Designing a nanobody against a Rikenellaceae DNA methyltransferase for repair of alkylated bases

A glutamate on a helix of the target sits against the backbone of the nanobody's CDR2 loop and accepts hydrogen bonds from it. The target is methylated-DNA--[protein]-cysteine S-methyltransferase from Rikenellaceae, possibly a single domain of the protein. Every structure and change in binding described here comes from computation, not experiment.

Target sequence: MEIRYTTDRLSVRCVEYDFVQTAFGEMLTAWCCERERELCFATFTTYLGREAAFAELRALFASATMKKIDSKEDIITTPPQRILLAGTQFRLDVWRALLSIERGRTTTYAALAAIAGHPTAVRAVATSVGRNPISVIVPCHRIVPAAGGIGNYHSGAEIKRRLLEWEAR

Starting nanobody: EVQLQESGGGLVQAGGSLRLSCAASGRTDDIIIMGWFRQAPGKEREFVAEIGLYLGTTYYADSVKGRFTISRDNAKNTVYLQMNSLKPEDTAVYYCAAKLISRLRKYYWGQGTQVTVSS

Numbering runs sequentially along each chain and follows no antibody scheme. The glutamate is the target's Glu165, with Arg161, Arg162 and Ala168 on the same helix and Arg169 just beyond it. The binder's CDR3 lies against the target's loop residues Glu102 to Thr106 and Val144 to Ile150, and CDR1 reaches both Ala147 and the helix. Mutations are always in the binder, and each mutant is built on the running best, initially the starting nanobody.

1. The predicted effect on affinity of T57D, Y59A and R105K together is strongly detrimental. Beforehand, in CDR2, Thr57 grazes the target's Glu165 and Tyr59 rests on its Arg169, while the binder's Arg105 in CDR3 forms a salt bridge with the target's Glu102. The mutant has no reliable pose. An aspartate near Glu165 might be repelled, but no single mutation can be blamed, and all are dropped.

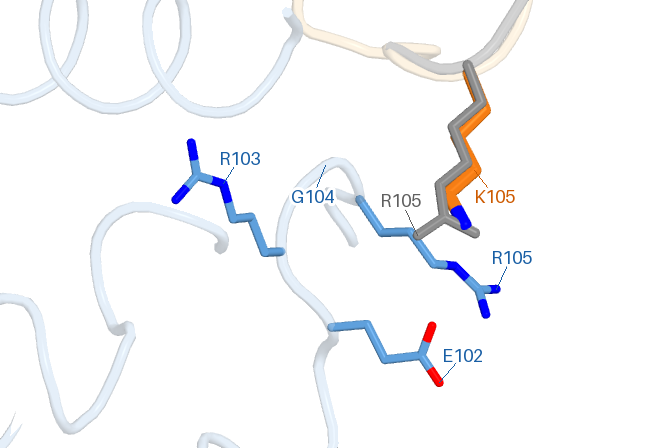
R105K is shown near the target's Glu102, Arg103, Gly104 and Arg105, with the old side chain gray, the new one orange and target residues blue. Each close-up shows one of several predicted models, with close polar atoms joined by dashes; the text goes by what most predictions agree on, which may be fewer bonds.

2. L55P appears inconsequential for predicted binding. Leu55 in CDR2 lies against the target's Arg162, Glu165 and Trp166 and donates a backbone hydrogen bond to Glu165. Proline has no amide hydrogen to donate and retains only the Arg162 contact. Small shifts in CDR3 accompany the change, but it is unclear why the losses cost so little. Leucine stays.

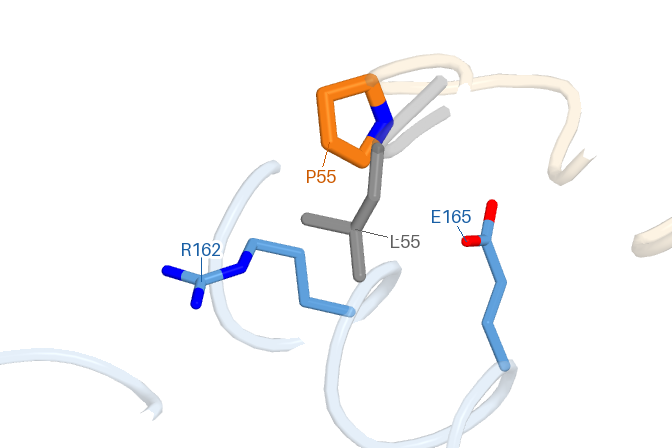
L55P is shown beside the target's Arg162 and Glu165, with the old binder laid onto the new pose.

3. The computed outcome of L53V is a large loss of binding to the target. Leu53 in CDR2 bonds to the target's Glu165 through its backbone, and with valine no dependable pose emerges. Valine branches close to the main chain and may disturb the loop shape that presents this bond. The mutation is discarded.

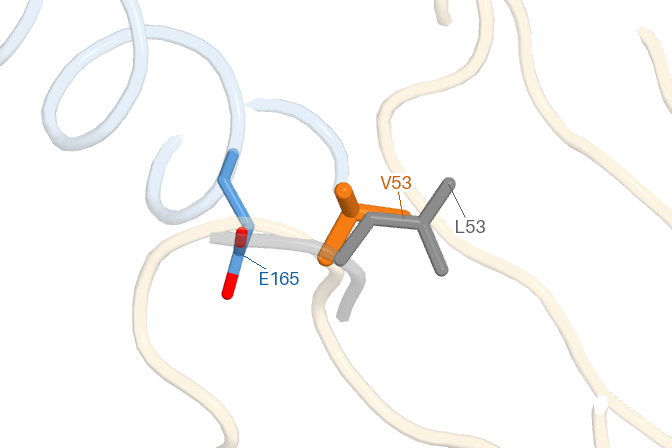
L53V is shown with the target's Glu165.

4. The R105S mutant is predicted to keep the strength of the running best. The binder's Arg105 pairs with the target's Glu102 and bonds to the backbone of its Arg103, but also lies against the target's own positively charged Arg105. Serine merely brushes the target's Gly104. Attraction and repulsion may have roughly cancelled, so a salt bridge need not be a net benefit. Arginine is retained.

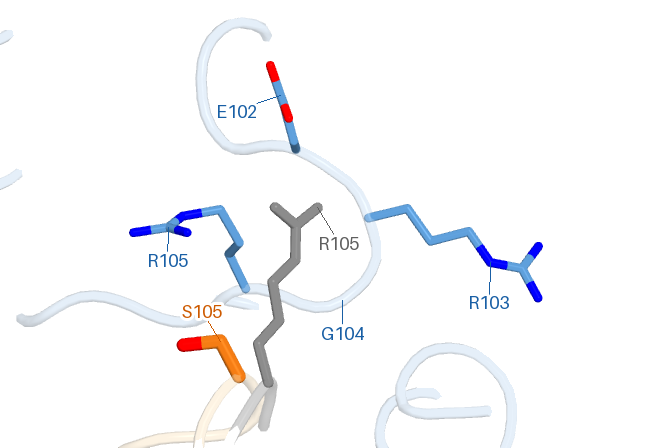
R105S is shown near the target's Glu102, Arg103, Gly104 and Arg105.

5. When introduced together, R27Y, I32K and S102W severely impair predicted binding. In CDR1, Arg27 had bonded to the target's Ala147 backbone and Ile32 had rested on its Leu164 and Glu165, while Ser102 in CDR3 had skimmed its Thr106. The mutant cannot be placed with confidence. A lost bond, a charge against leucine or a bulky ring could each be responsible, and none of the mutations is kept.

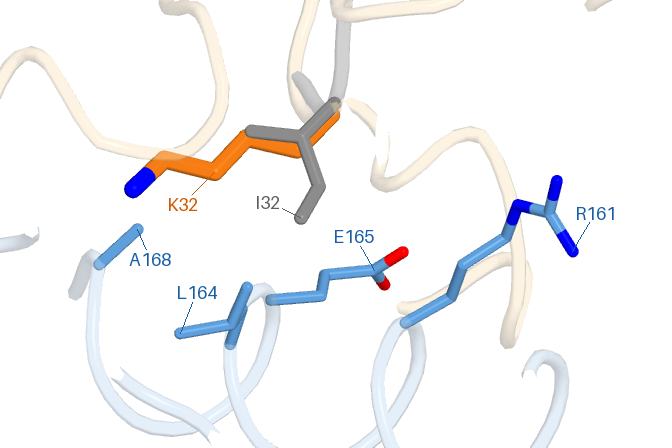
I32K is shown near the target's Arg161, Leu164, Glu165 and Ala168, with the mutant laid onto the earlier design's pose.

6. For the S102Q mutant, predicted affinity improves. Where serine hardly reached the target's Thr106, Gln102 makes a backbone hydrogen bond to it. The binder's Asp29 and Tyr54 also gain bonds to the target's Arg161, although Ile101 leaves the target's Val144. Since the new bond at position 102 uses the main chain, glutamine probably helps by changing how the loop settles. This mutant becomes the running best.

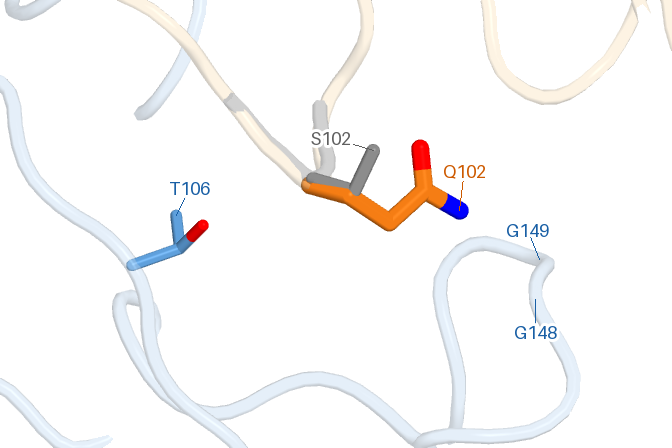
S102Q is shown with the target's Thr106, Gly148 and Gly149.

7. The expected effect of Y54T on affinity is strongly detrimental. Tyr54 in CDR2 lies along the target's Arg161 and Arg162 and hydrogen-bonds to Arg161. Threonine keeps the Arg162 contact and the backbone bond to Glu165 but loses Arg161, and neighboring Leu55 leaves the target's Phe24. With these neighbors, the ring's reach to Arg161 seems important. Tyrosine remains in the running best.

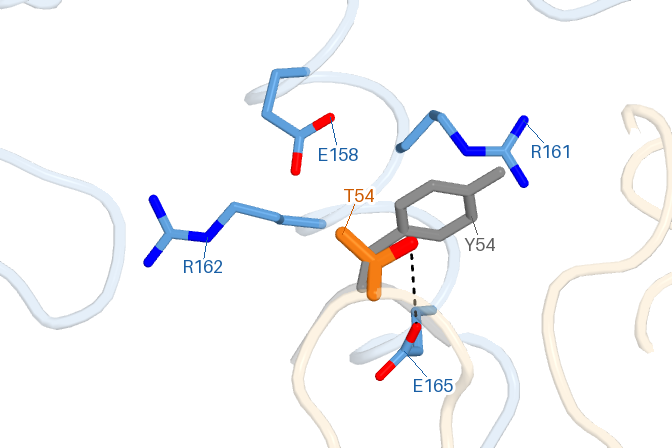
Y54T is shown with the target's Glu158, Arg161, Arg162 and Glu165.

8. The combination of I32V, Y54T and L55T appears beneficial to predicted binding. Val32 sits more loosely on the target helix than isoleucine did. Thr55 gives up leucine's contacts with the target's Phe24, Arg162 and Trp166, but adds a side-chain hydrogen bond to Glu165 alongside its backbone bond. Thr54 now reaches both Arg161 and Arg162. A mutation that hurts alone is thus accommodated in company, perhaps because smaller neighbors let CDR2 fit differently. The credit belongs to the set, which is carried forward.

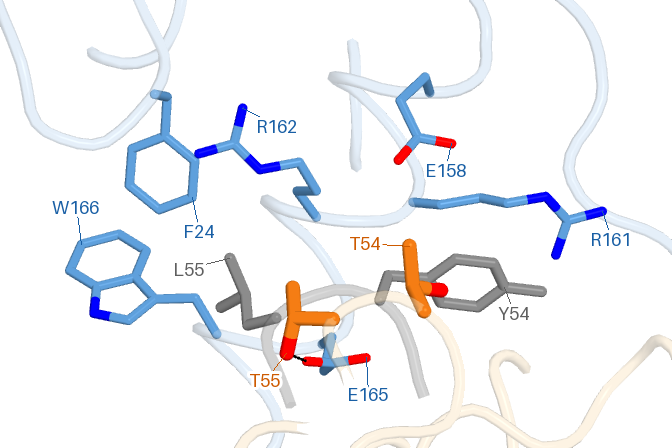
L55T and Y54T are shown with the target's Phe24, Glu158, Arg161, Arg162, Glu165 and Trp166.

9. The modelled outcome of K106Q is no real change in binding. Neither lysine nor glutamine at this CDR3 position makes lasting contact with the target, so removing the charge presumably matters little. The running best is unchanged.

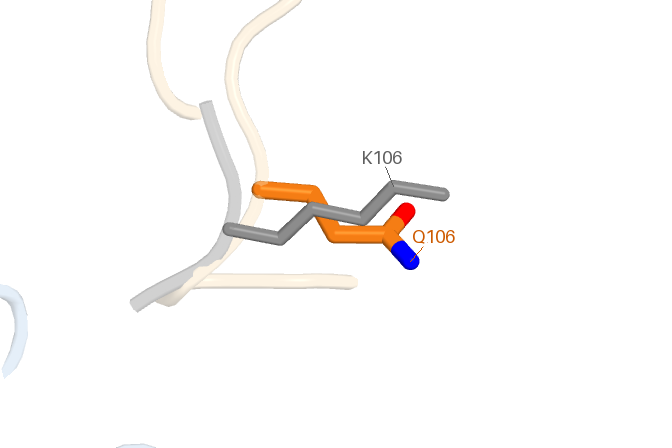
K106Q is shown with no target residue close enough to draw.

10. The D30R mutant is predicted to lose strength against the running best. Asp30 in CDR1 hydrogen-bonds to the target's Gly149 backbone, whereas arginine bonds to that of Ala147. The binder's Ile101 regains the target's Val144, but the design still fares worse. A short carboxylate, able to accept a bond from a backbone amide, may suit this loop better than a long donor. Aspartate stays.

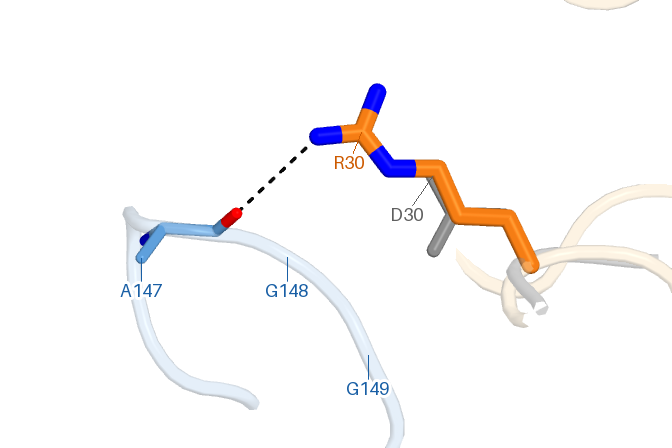
D30R is shown beside the target's Ala147, Gly148 and Gly149.

11. Introduced together, T54F, T55L and I101T greatly weaken computed binding, and no credible pose results. They remove the hydroxyl with which Thr55 bonds to the target's Glu165, enlarge the side chain facing its Arg161 and Arg162, and shorten the CDR3 residue resting on its Gly149 and Ile150. With both loops altered, the causes cannot be separated. The set is rejected.

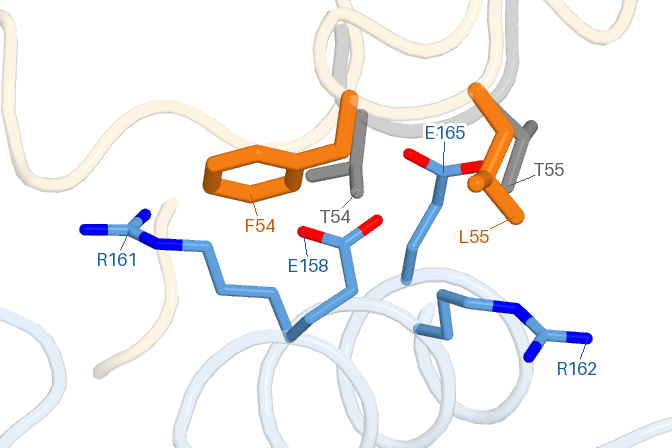
T54F and T55L are shown near the target's Glu158, Arg161, Arg162 and Glu165, with the mutant laid onto the earlier design's pose.

12. For the R103S mutant, expected affinity holds steady. The binder's Arg103 in CDR3 has no persistent partner, and serine only grazes the target's Thr106. Little is lost or gained, and the mutation is not adopted.

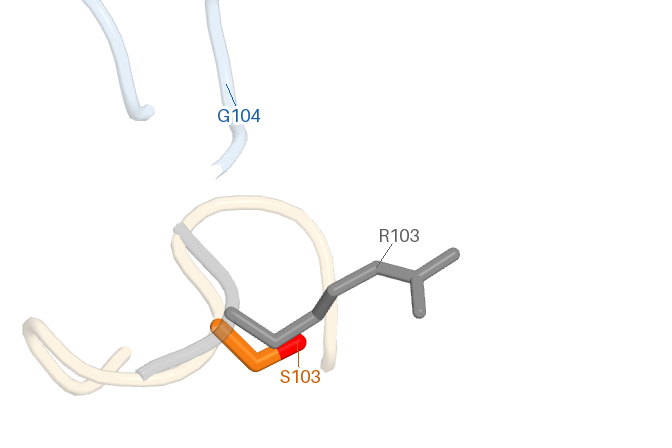
R103S is shown near the target's Gly104.

13. The predicted effect of T54F, I101L and Q102S on affinity is detrimental. Phe54 lies against the target's Ile150, Arg161 and Glu165 but leaves Arg162, while Leu101 preserves isoleucine's contacts. Ser102 loses the backbone bond to the target's Thr106, and the binder's Arg103 approaches the like charge of the target's Arg105. Undoing the helpful S102Q plausibly contributes, though it is not isolated here. None of these is kept.

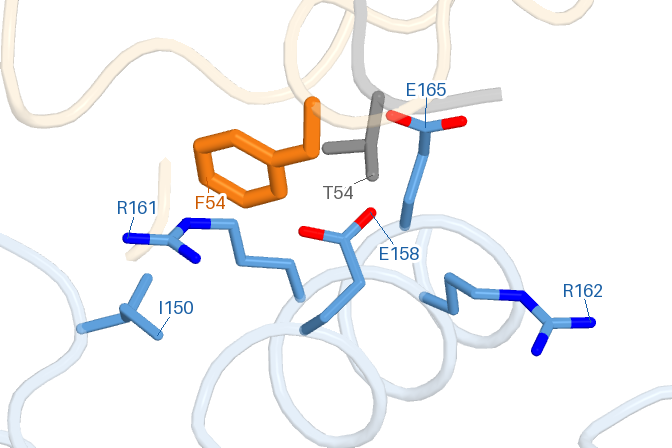
T54F is shown with the target's Ile150, Glu158, Arg161, Arg162 and Glu165.

14. I101T on its own appears detrimental to modelled binding. Threonine maintains the backbone bond to the target's Thr106 but loses isoleucine's packing against Gly149 and Ile150. This patch seems to need a nonpolar side chain with enough reach, which a shorter, polar residue cannot supply. Isoleucine stays.

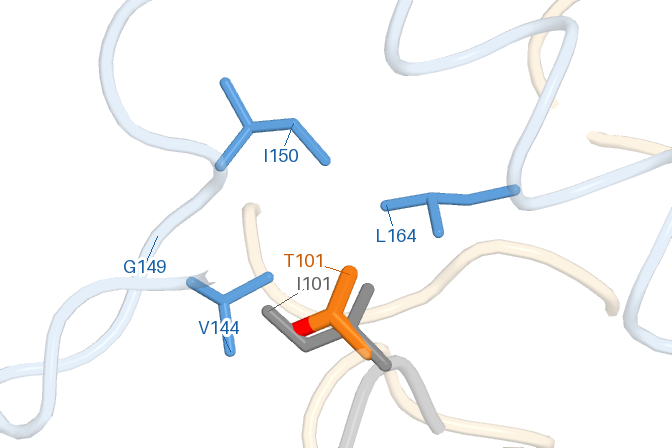
I101T is shown with the target's Val144, Gly149, Ile150 and Leu164.

15. The predicted outcome of D29W, T55D and R105K is a loss of binding. Trp29 in CDR1 makes a backbone bond to the target's Arg161, which aspartate only brushed. Lys105 keeps arginine's bonds to the backbone of the target's Glu167 and Arg169. Asp55 gains a salt bridge with Arg169, but replaces threonine's side-chain bond to Glu165 with a nearby negative charge. That repulsion is a possible cause, and the whole set is dropped.

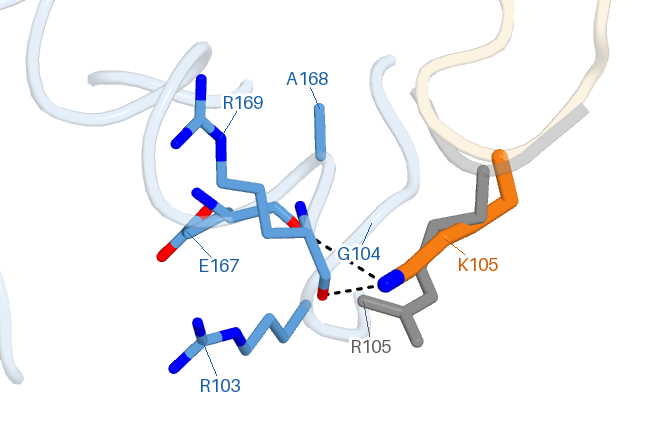
R105K is shown with the target's Arg103, Gly104, Glu167, Ala168 and Arg169.

16. The Y59K mutant is predicted to gain strength over the running best. Tyr59 rests on the target's Arg169, while lysine makes no lasting contact. Arg169 loses its salt bridge with the binder's Glu50 and its bond to the Thr57 backbone, and instead bonds to the side chains of Thr55 and Thr57. Ile101 also recovers the target's Val144. The benefit is probably indirect, arising from these rearranged contacts, and the mutant becomes the running best.

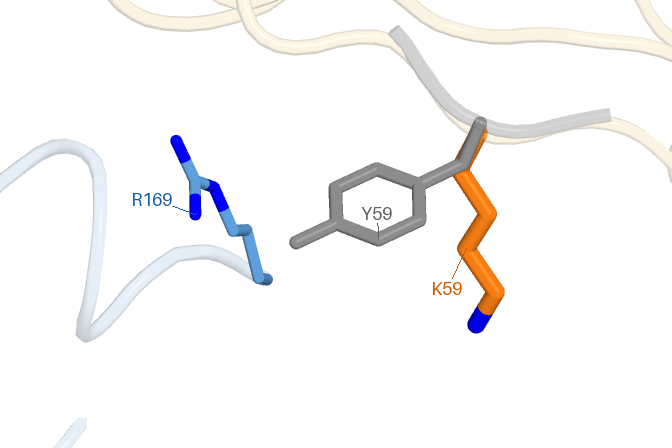
Y59K is shown with the target's Arg169.

17. When introduced into this binder, T54Y, T55E and Q102N sharply impair predicted binding. Tyr54 spreads over the target's Glu158, Arg161 and Arg162, and Glu55 forms a salt bridge with Arg162, but threonine's side-chain bonds to Glu165 and Arg169 disappear. Asn102 only skims the target's Thr106, as glutamine now does too, and Ile101 loses the target's Gly149. The new contacts apparently do not repay the lost ones, and the set is discarded.

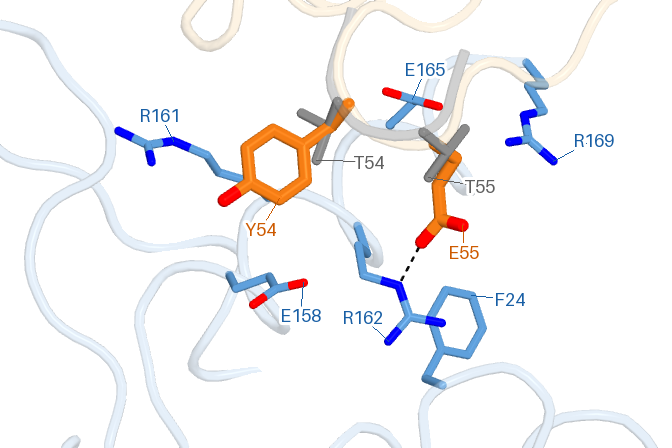
T55E and T54Y are shown with the target's Phe24, Glu158, Arg161, Arg162, Glu165 and Arg169.

18. For the R103K mutant, computed affinity is about the same. Arginine brushes the target's Gly104 and lysine its Thr106, while the Arg105 residues of binder and target draw closer. As with serine, this peripheral position seems tolerant. The running best stands.

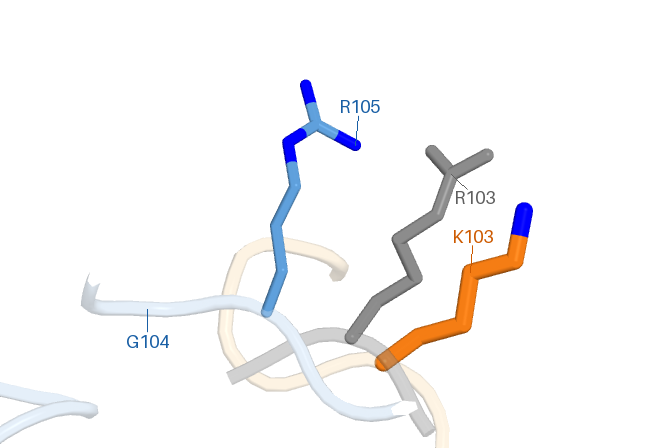
R103K is shown near the target's Gly104 and Arg105.

The best design overall is mutant 16, carrying I32V, Y54T, L55T, Y59K and S102Q. It has a confidently modelled interface and is predicted to bind far better than the starting nanobody.

Final nanobody: EVQLQESGGGLVQAGGSLRLSCAASGRTDDIVIMGWFRQAPGKEREFVAEIGLTTGTTKYADSVKGRFTISRDNAKNTVYLQMNSLKPEDTAVYYCAAKLIQRLRKYYWGQGTQVTVSS

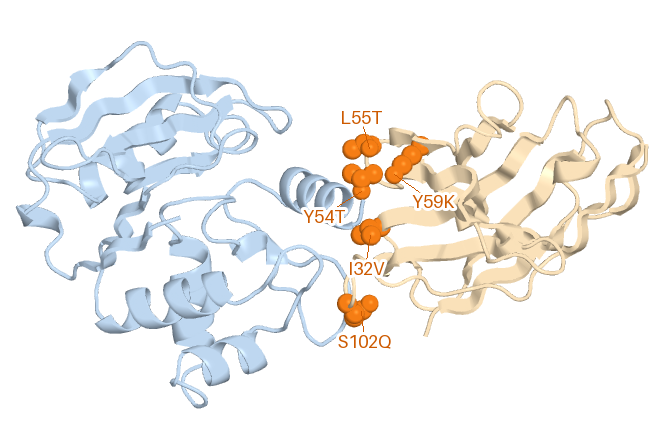
The final complex is shown with the target pale blue, the binder pale orange and side chains that differ from the start as orange spheres.

On the target's helix, the predictions favor a CDR2 whose backbone at positions 53 to 55 bonds to Glu165. They favor leucine over valine at 53, and neutral hydroxyl groups at 55, between the target's Glu165 and Arg169, and at 57, beside Arg169. Threonine at 54 is favored only together with Val32 and Thr55. Lysine does better than tyrosine at 59, apparently without touching the target.

On the target's loops, the predictions favor nonpolar Ile101 against Val144, Gly149 and Ile150, glutamine over serine at 102, and aspartate over arginine at 30. The binder's Arg27, Ile33, Lys99 and Leu104 also support the modelled interface, though none is tested alone. Binder positions 103, 105 and 106 tolerate the single substitutions tried.

The predictions argue against a short polar residue at 101 and, less firmly because they appear only in combinations, against acids at 55 or 57 near the target's Glu165. A new salt bridge is no assurance of better predicted binding here, and CDR2 mutations are best judged together with their neighbors.